Q: A phenylalanine sits beside a leucine on one helix of the target, the DZIP3-like HEPN domain-containing protein from Mytilus.

The target sequence: MALSKVAAMPSLTEEETNFLRFANLLIRISPKAVRIVFDKYFQPCGLNVVLTQSKGKLEFLNQRKILNKSQMDLLYPSQGNSKSSDMDLTLMICLLRNLQKMKIEDLLPAAALISEEADLSRIKYYRNWIAHNTDGYIDKQDFLAMWINVCEVNPHVFN

The starting minibinder: EEEEWSREEMEERKEAVAEKLREIFEGEDEESGGSSSSSSSSSSRAARNLQQIYEKFRALAKDPEALQRMIRKLEEVLN

Backbone model:
Amino acid sequence: MALSKVAAMPSLTEEETNFLRFANLLIRISPKAVRIVFDKYFQPCGLNVVLTQSKGKLEFLNQRKILNKSQMDLLYPSQGNSKSSDMDLTLMICLLRNLQKMKIEDLLPAAALISEEADLSRIKYYRNWIAHNTDGYIDKQDFLAMWINVCEVNPHVFN
Amino acid sequence: EEEEWSREEMEERKEAVAEKLREIFEGEDEESGGSSSSSSSSSSRAARNLQQIYEKFRALAKDPEALQRMIRKLEEVLN
């Protein structure tokens, strides 16, 4: 069989494509859904009122390296006010967990558990799963199951 | 169905895809890390997946038709 003149061109496998689709869902799209929940819990008092009252706690988290300097600068800018639109998924979940006392767990909740806290835990779990995936692929059966688990918490994406 | 792109359009799309891939795996901190590109991310090697994708993307940079097809596929996956 003759070699093609560009036989060395790389291509993505379907499983690598599934990994990219899932990563895009968790990292780019899911923060929009989490921000809606975040704003719901922080808007009654006002985000910056809560941050002012909680500064000692957040400085403690920074000392423990749970929050980094870049995150602290977003929370306490030298000029202006902190806005949820400037926050990534990780920071929003940290504040919901630590300042709103939401029980956002590190482990994947039972499939039957239906609550905002469980849905945020699923998003956190899968976001971390993407970051630690060593293979860079997801087989079809796992992709379908994981996609459905995340989509139940992000209705704006799936209308 | 393949659409021809100008050189300028190809470069814009290439940069947009690269930025989306960067956002997915590493976020913004590579520029704040100074001159070295070695990220000190302490977790498992998600950077390995990013490097593999970047290498596939860069290997196509010498072949405009293959690069255009790869950009279309990545746009489809990332959008």

How are changes to this binder judged?

A: The effect of each is inferred from a predicted interface, so structures and outcomes alike are computed, not measured.

Q: Binder Ala46 grazes target Ala131, Lys56 forms a salt bridge with target Glu16, and Val77 rests on target Leu20 and Arg21. Assume Ala46Gly/Lys56Leu/Val77Tyr is introduced. Is binding predicted to drop?

A: Yes, sharply, and no reliable complex emerges. Losing the salt bridge, loosening helix 2 with glycine or crowding the interface with tyrosine could each contribute.

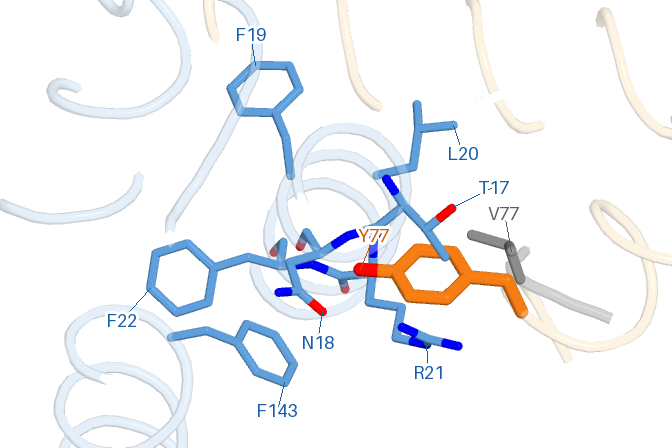
Val77Tyr overlaid on the earlier pose near target Leu20 and Arg21, with the old side chain gray, the new orange and target residues blue. These views use one predicted model apiece and draw its polar contacts as dashes; the text counts only contacts that most of the models share.

Q: How does Val77Ile alone, at that same helix 3 contact, stack up against the parent sequence?

A: Far ahead in predicted binding, so it becomes the parent sequence. Isoleucine keeps target Leu20 and Arg21 and also reaches Thr17. Its extra carbon probably fills space that valine leaves empty.

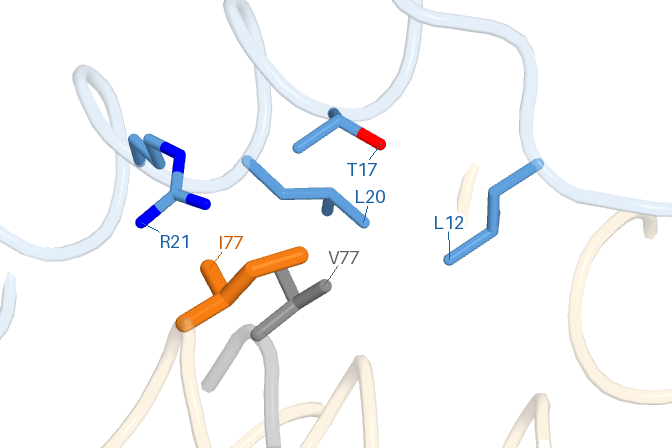
Val77Ile beside target Thr17, Leu20 and Arg21.

Q: Binder Ser32 and Asn49 only brush the target, while Ala59 lies against target Pro10 and Met70 against target Leu12. Would Ser32Thr/Asn49Trp/Ala59Glu/Met70Val bind less well?

A: Yes, much less well, by prediction. Tryptophan covers target Glu16, Phe19 and Gly136, but binder positions 59 and 70 lose their packing, which may outweigh that gain.

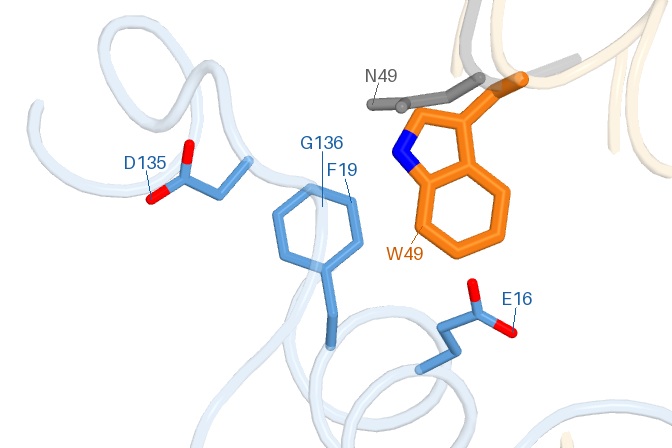
Asn49Trp with target Glu16, Phe19 and Gly136.

Q: Binder Ala46 and Gln52 have no stable partner, Asn49 skims target Phe19, and Glu76 skims target Arg21. With Ala46Gln/Asn49Ile/Gln52Arg/Glu76Asp, is binding predicted to drop?

A: No, it's predicted to rise, and all four changes are carried forward. Ile49 settles against target Phe19, Asp135 and Gly136. Arg52 pairs with target Glu16 and hydrogen-bonds to target Tyr137 and the Asp135 backbone, while Asp76 pairs with target Arg21. Nonpolar packing flanked by matched charges plausibly helps, though no single change can be credited.

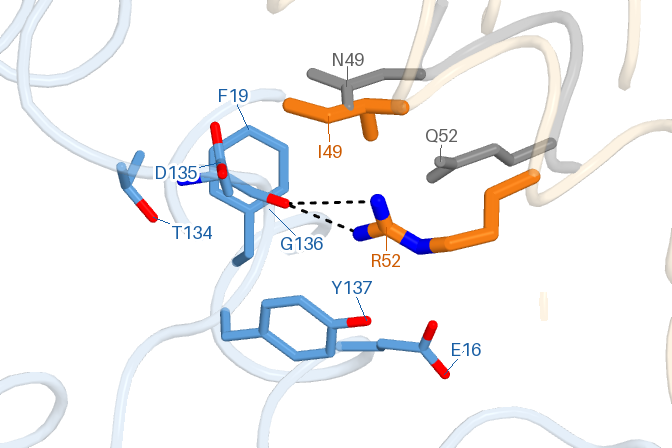
Asn49Ile/Gln52Arg among target Glu16, Phe19, Asp135 and Tyr137.

Q: Binder Glu30 has a backbone hydrogen bond with target Thr90, Ser38 grazes target His132, and Leu78 meets target Asn24 and Arg28. How does Glu30Leu/Ser38Ala/Leu78Asn compare with the parent sequence?

A: Far behind in predicted binding. Positions 30 and 78 keep only glancing contacts, and binder Asp76 loses its salt bridge. Polar asparagine may anchor the end of helix 3 poorly.

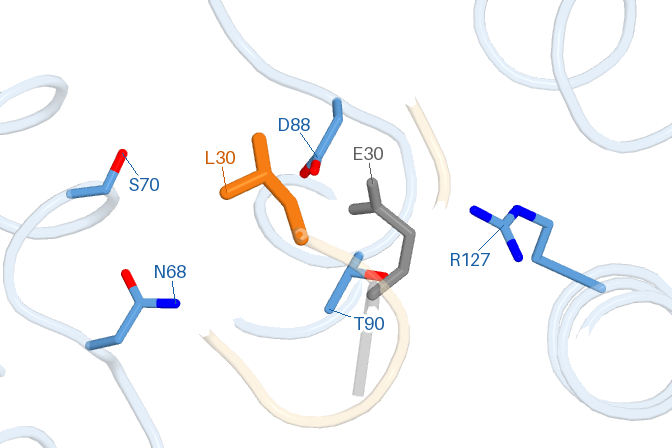
Glu30Leu near target Asp88, Thr90 and Arg127.

Q: Binder Lys20 lies against the similarly charged target Arg28, Ser32 brushes target Thr90, and Ser42 hydrogen-bonds to the backbone of target Ala131. Would Lys20Leu/Ser32Asn/Ser42His bind less well?

A: Yes, predicted binding is far weaker, with no dependable placement. Any relief of charge repulsion seems outweighed, perhaps because histidine cannot fit where serine does.

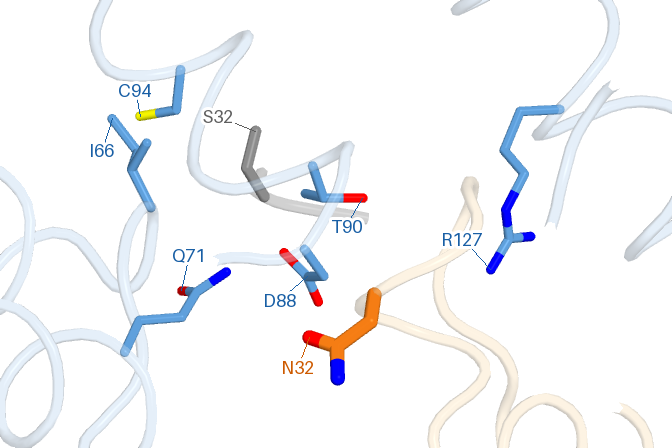
Ser32Asn overlaid on the earlier pose near target Ile66, Gln71 and Thr90.

Q: Binder Ile24 rests on target Asn24 and Arg28, Ser42 and Asp76 make the bonds already described, and loop residue Asp63 is free of the target. Given Ile24Thr/Ser42Tyr/Asp63Ser/Asp76Thr, is binding predicted to fall?

A: Yes, steeply. Thr24 shifts to target Ile27, and Tyr42 and Thr76 find no lasting partner. Giving up a hydrogen bond and a salt bridge together is a likely cost.

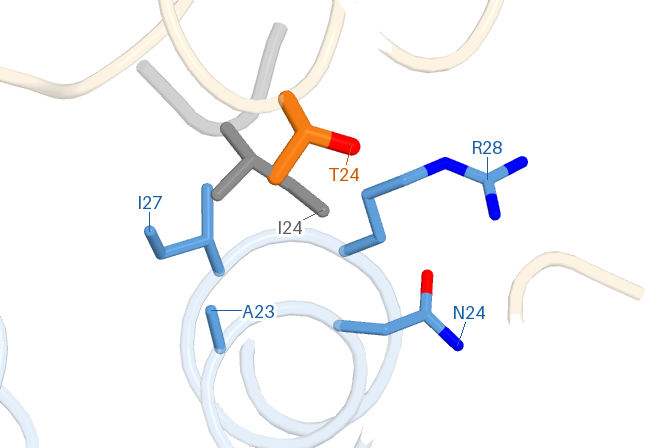
Ile24Thr with target Asn24, Ile27 and Arg28.

Q: Lys20Asn/Ser42Thr/Ile49Tyr alters the binder's contacts with target Arg28, Ala131 and Phe19, respectively. Where does this mutant stand against the parent sequence?

A: Far behind, and the prediction cannot place it with confidence. Tyrosine may be too bulky between target Phe19 and the neighbouring loop, but the other changes could matter as much.

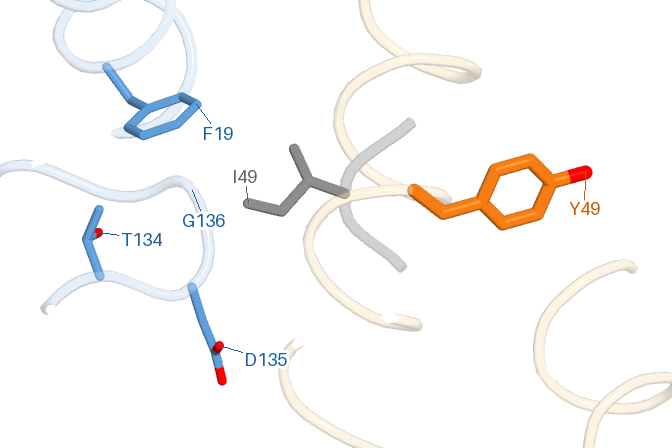
Ile49Tyr overlaid on the earlier pose by target Phe19, Asp135 and Gly136.

Q: Binder Glu30 meets target Thr90, Arg52 links target Glu16, Asp135 and Tyr137, and Leu78 leans on target Asn24. Would Glu30Gln/Arg52Lys/Leu78Arg bind less well?

A: Yes, it's expected to bind far less well, and its position is unresolved. Lysine keeps the charge but lacks arginine's broad, flat group of hydrogen-bond donors. Binder Arg78 might also repel target Arg28.

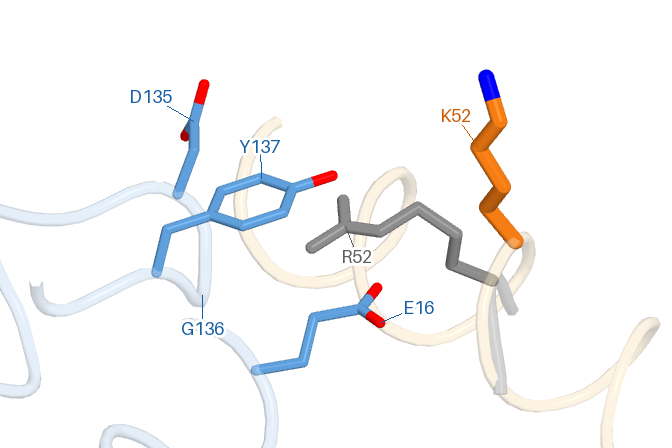
Arg52Lys overlaid on the earlier pose among target Glu16, Asp135 and Tyr137.

Q: Binder Ser32 lightly touches target Ile66, Gln71 and Thr90. Assume Ser32Ala is introduced. Is binding predicted to drop?

A: No, it's predicted to stay level, and the parent sequence stands. Alanine makes no lasting contact, which suggests the hydroxyl contributes little here.

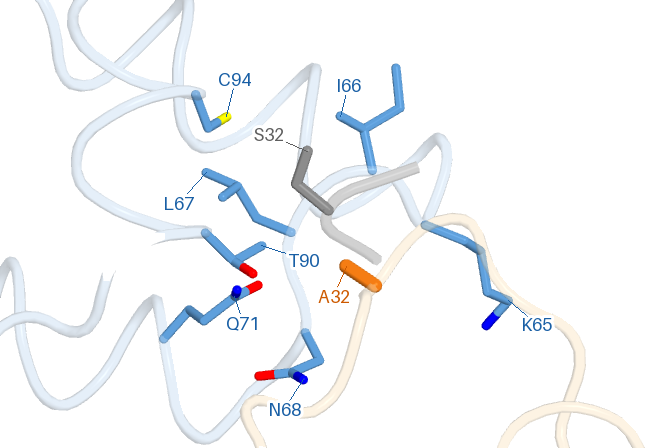
Ser32Ala near target Ile66, Gln71 and Thr90.

Q: Gly34, in a binder loop, grazes target Lys65. How does Gly34Glu stack up?

A: Roughly level in predicted binding, so it isn't kept. Glutamate forms salt bridges with target Arg97 and Lys124, but it also approaches the negative target Asp106, and binder Arg48 loses its bridge to target Asp135. Gains and losses may cancel.

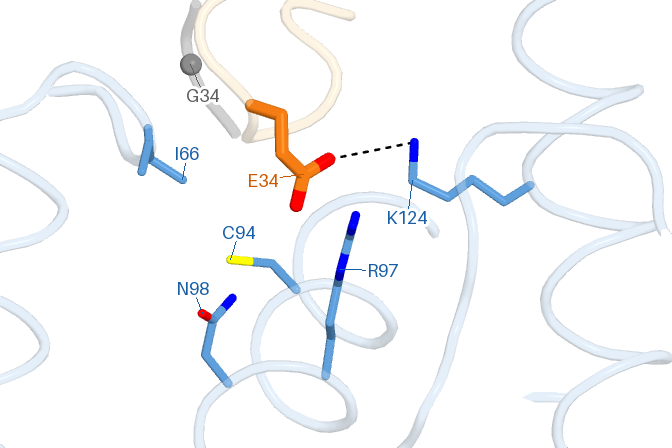
Gly34Glu near target Arg97 and Lys124, with the old binder overlaid on the new pose.

Q: Met70, on binder helix 3, sits against target Leu12. Would Met70Ile bind less well than the parent sequence?

A: Yes, less well, by prediction. Isoleucine still touches target Leu12, but binder Arg45 and Arg48 lose their hold on target Asp135. A stiffer, branched side chain may shift how the helices sit, though the local contact doesn't explain the loss.

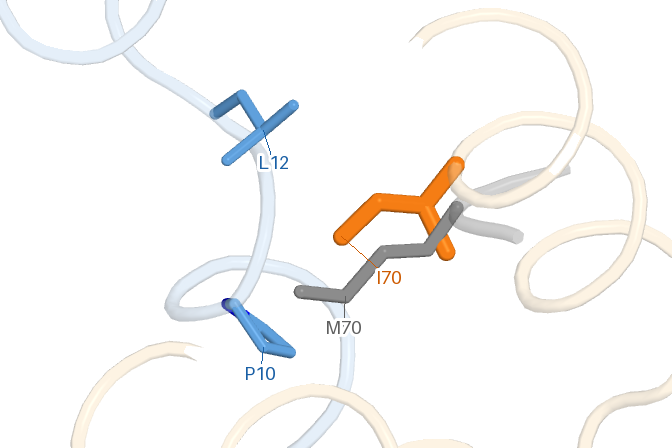
Met70Ile beside target Pro10 and Leu12.

Q: Binder Phe25 covers target Phe19 and Leu20, Ser42 bonds to target Ala131, and Ile49 also meets target Phe19. With Phe25Pro/Ser42Ala/Ile49Leu, is binding predicted to drop?

A: Yes, greatly, leaving no trustworthy complex. Proline removes an aromatic contact and probably disrupts helix 1, so this mutant says little about leucine at position 49.

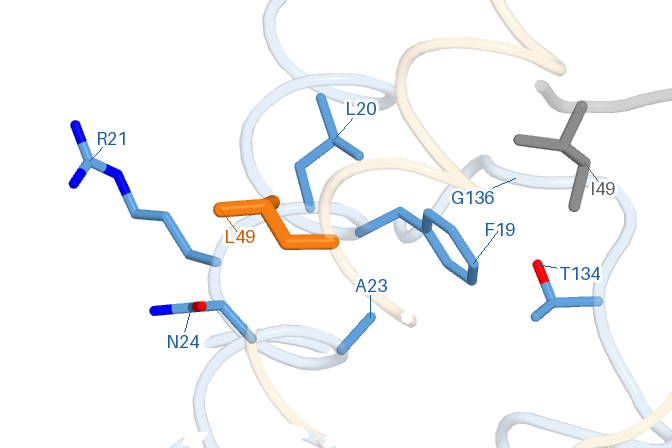
Ile49Leu overlaid on the earlier pose near target Phe19, Leu20 and Gly136.

Q: Arg52Lys/Arg69Leu/Leu78Arg revisits the binder's contacts with target Glu16 and Asn24, and includes Arg69, which has no regular partner. How does it compare?

A: Far behind the parent sequence, with no settled arrangement predicted. Both mutants carrying Arg52Lys/Leu78Arg fare badly, which casts suspicion on that pair without separating its members.

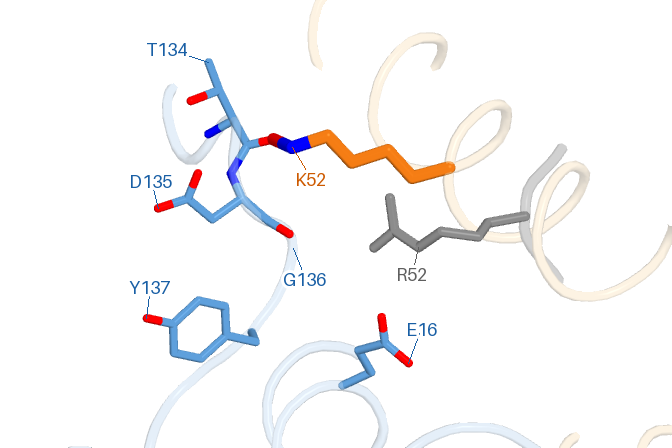
Arg52Lys with target Glu16, Asp135 and Tyr137.

Q: Binder Glu23 pairs with target Arg28, Leu60 rests on target Pro10, and Ile77 and Leu78 line the target helix around Asn24. Would Glu23Gln/Leu60Phe/Ile77Leu/Leu78Ile bind less well?

A: Yes, modelled binding is far poorer and the docking uncertain. The changes look mild, but neutralising a salt bridge while reshaping three nonpolar contacts may spoil the fit.

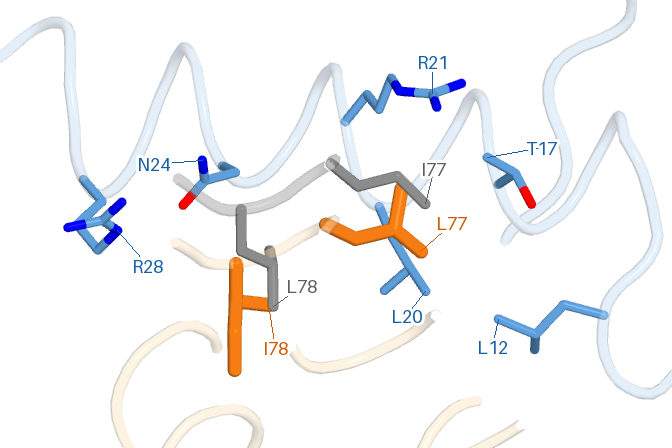
Ile77Leu/Leu78Ile along target Leu20, Arg21, Asn24 and Arg28.

Q: On binder helix 1, Met10 and Glu28 have no stable target contact, and Glu31 skims target Thr90, Asn128 and His132. Given Met10Leu/Glu28Leu/Glu31Ala, is binding predicted to fall?

A: No, it's predicted to rise, and this mutant becomes the parent sequence. Binder Leu28 nestles among target Phe19, Ile27 and Ile130, Ala31 meets target Arg127, and Leu10 stays clear. That nonpolar patch probably suits leucine better than glutamate, although no change is tested alone.

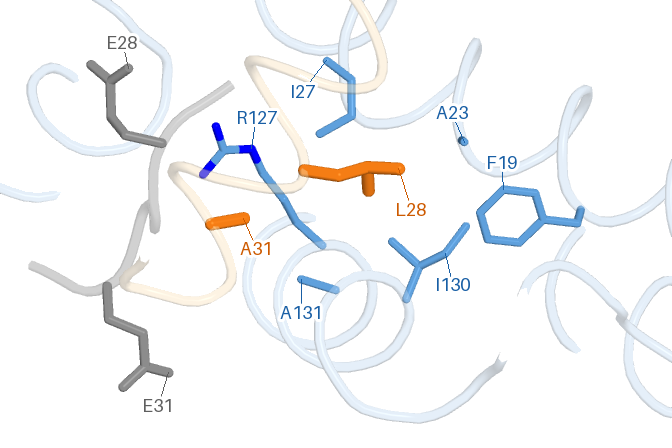
Glu28Leu/Glu31Ala near target Phe19, Ile27, Arg127 and Ile130, with the old binder overlaid on the new pose.

Q: Binder Gly27 grazes target Ile27, Leu60 touches target Pro10, Asp76 pairs with target Arg21, and Ile77 covers target Leu20. How does Gly27Ile/Leu60Trp/Asp76Met/Ile77Trp stack up?

A: Far behind in predicted binding. The new isoleucine meets target Ile27 and Trp60 spreads over target Met9 to Ser11, but Met76 forfeits the salt bridge and Trp77 misses target Leu20. The added contacts apparently cannot replace those lost.

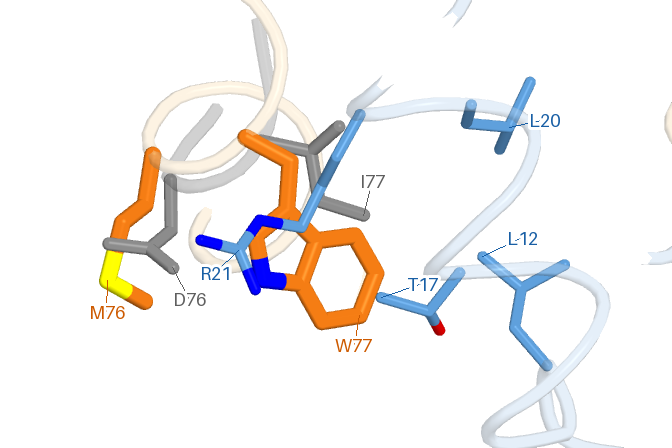
Asp76Met/Ile77Trp beside target Thr17, Leu20 and Arg21.

Q: Binder Glu23 and Arg52 form salt bridges with target Arg28 and Glu16, while Leu60 and Leu78 lean on target Pro10 and Asn24. Would Glu23Val/Arg52Glu/Leu60Phe/Leu78Arg bind less well?

A: Yes, far less well in the prediction, which finds no convincing complex. Both bridges are removed, and the new charges probably repel target Glu16 and Arg28.

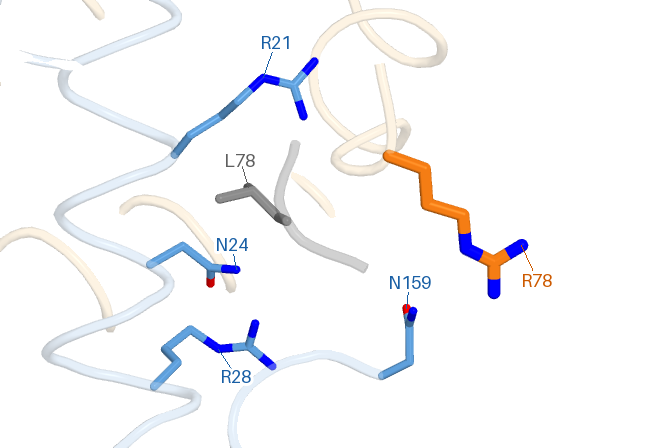
Leu78Arg overlaid on the earlier pose near target Arg21, Asn24 and Arg28.

Q: Ser44, on binder helix 2, makes no consistent target contact. Assume Ser44Ala is introduced. Is binding predicted to drop?

A: No, it's predicted to stay about level, and the change isn't kept. Alanine also stays off the target, presumably why it matters little.

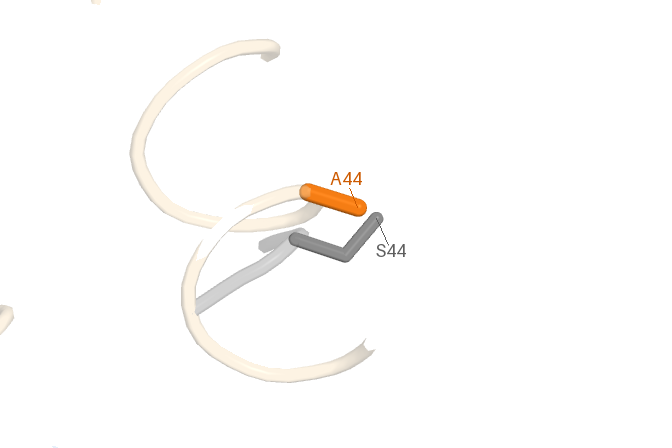
Ser44Ala, with no target residue near enough to draw.

Q: Which design comes out best overall?

A: The one combining Val77Ile, Ala46Gln/Asn49Ile/Gln52Arg/Glu76Asp and Met10Leu/Glu28Leu/Glu31Ala. It is predicted to bind far better than the start, with a confidently modelled interface.

Its sequence: EEEEWSREELEERKEAVAEKLREIFEGLDEASGGSSSSSSSSSSRQARILQRIYEKFRALAKDPEALQRMIRKLEDILN

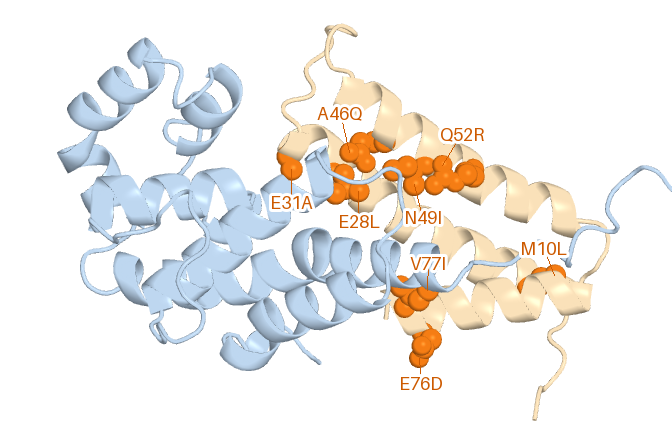
The final complex, with the target pale blue, the binder pale orange and side chains that differ from the start as orange spheres.

Q: What does this target want from a binder?

A: The predictions favor a nonpolar centre, with binder Phe25, Leu28 and Ile49 around target Phe19, and binder Ile53 and Ile77 on target Leu20. Single changes give the clearest preferences: isoleucine over valine at position 77, and methionine over isoleucine at position 70, against target Leu12.

Around that centre they favor complementary charges, with binder Arg52 and Lys56 facing target Glu16, Asp76 facing target Arg21, and Glu23 facing target Arg28. An extra salt bridge from the loop at position 34 brings no predicted gain.

They disfavor mutants with large aromatics at binder positions 49 or 77, proline at 25, or replacements for Arg52, Asp76 or Leu78. Those warnings come from combined changes, so each is less certain for any one position.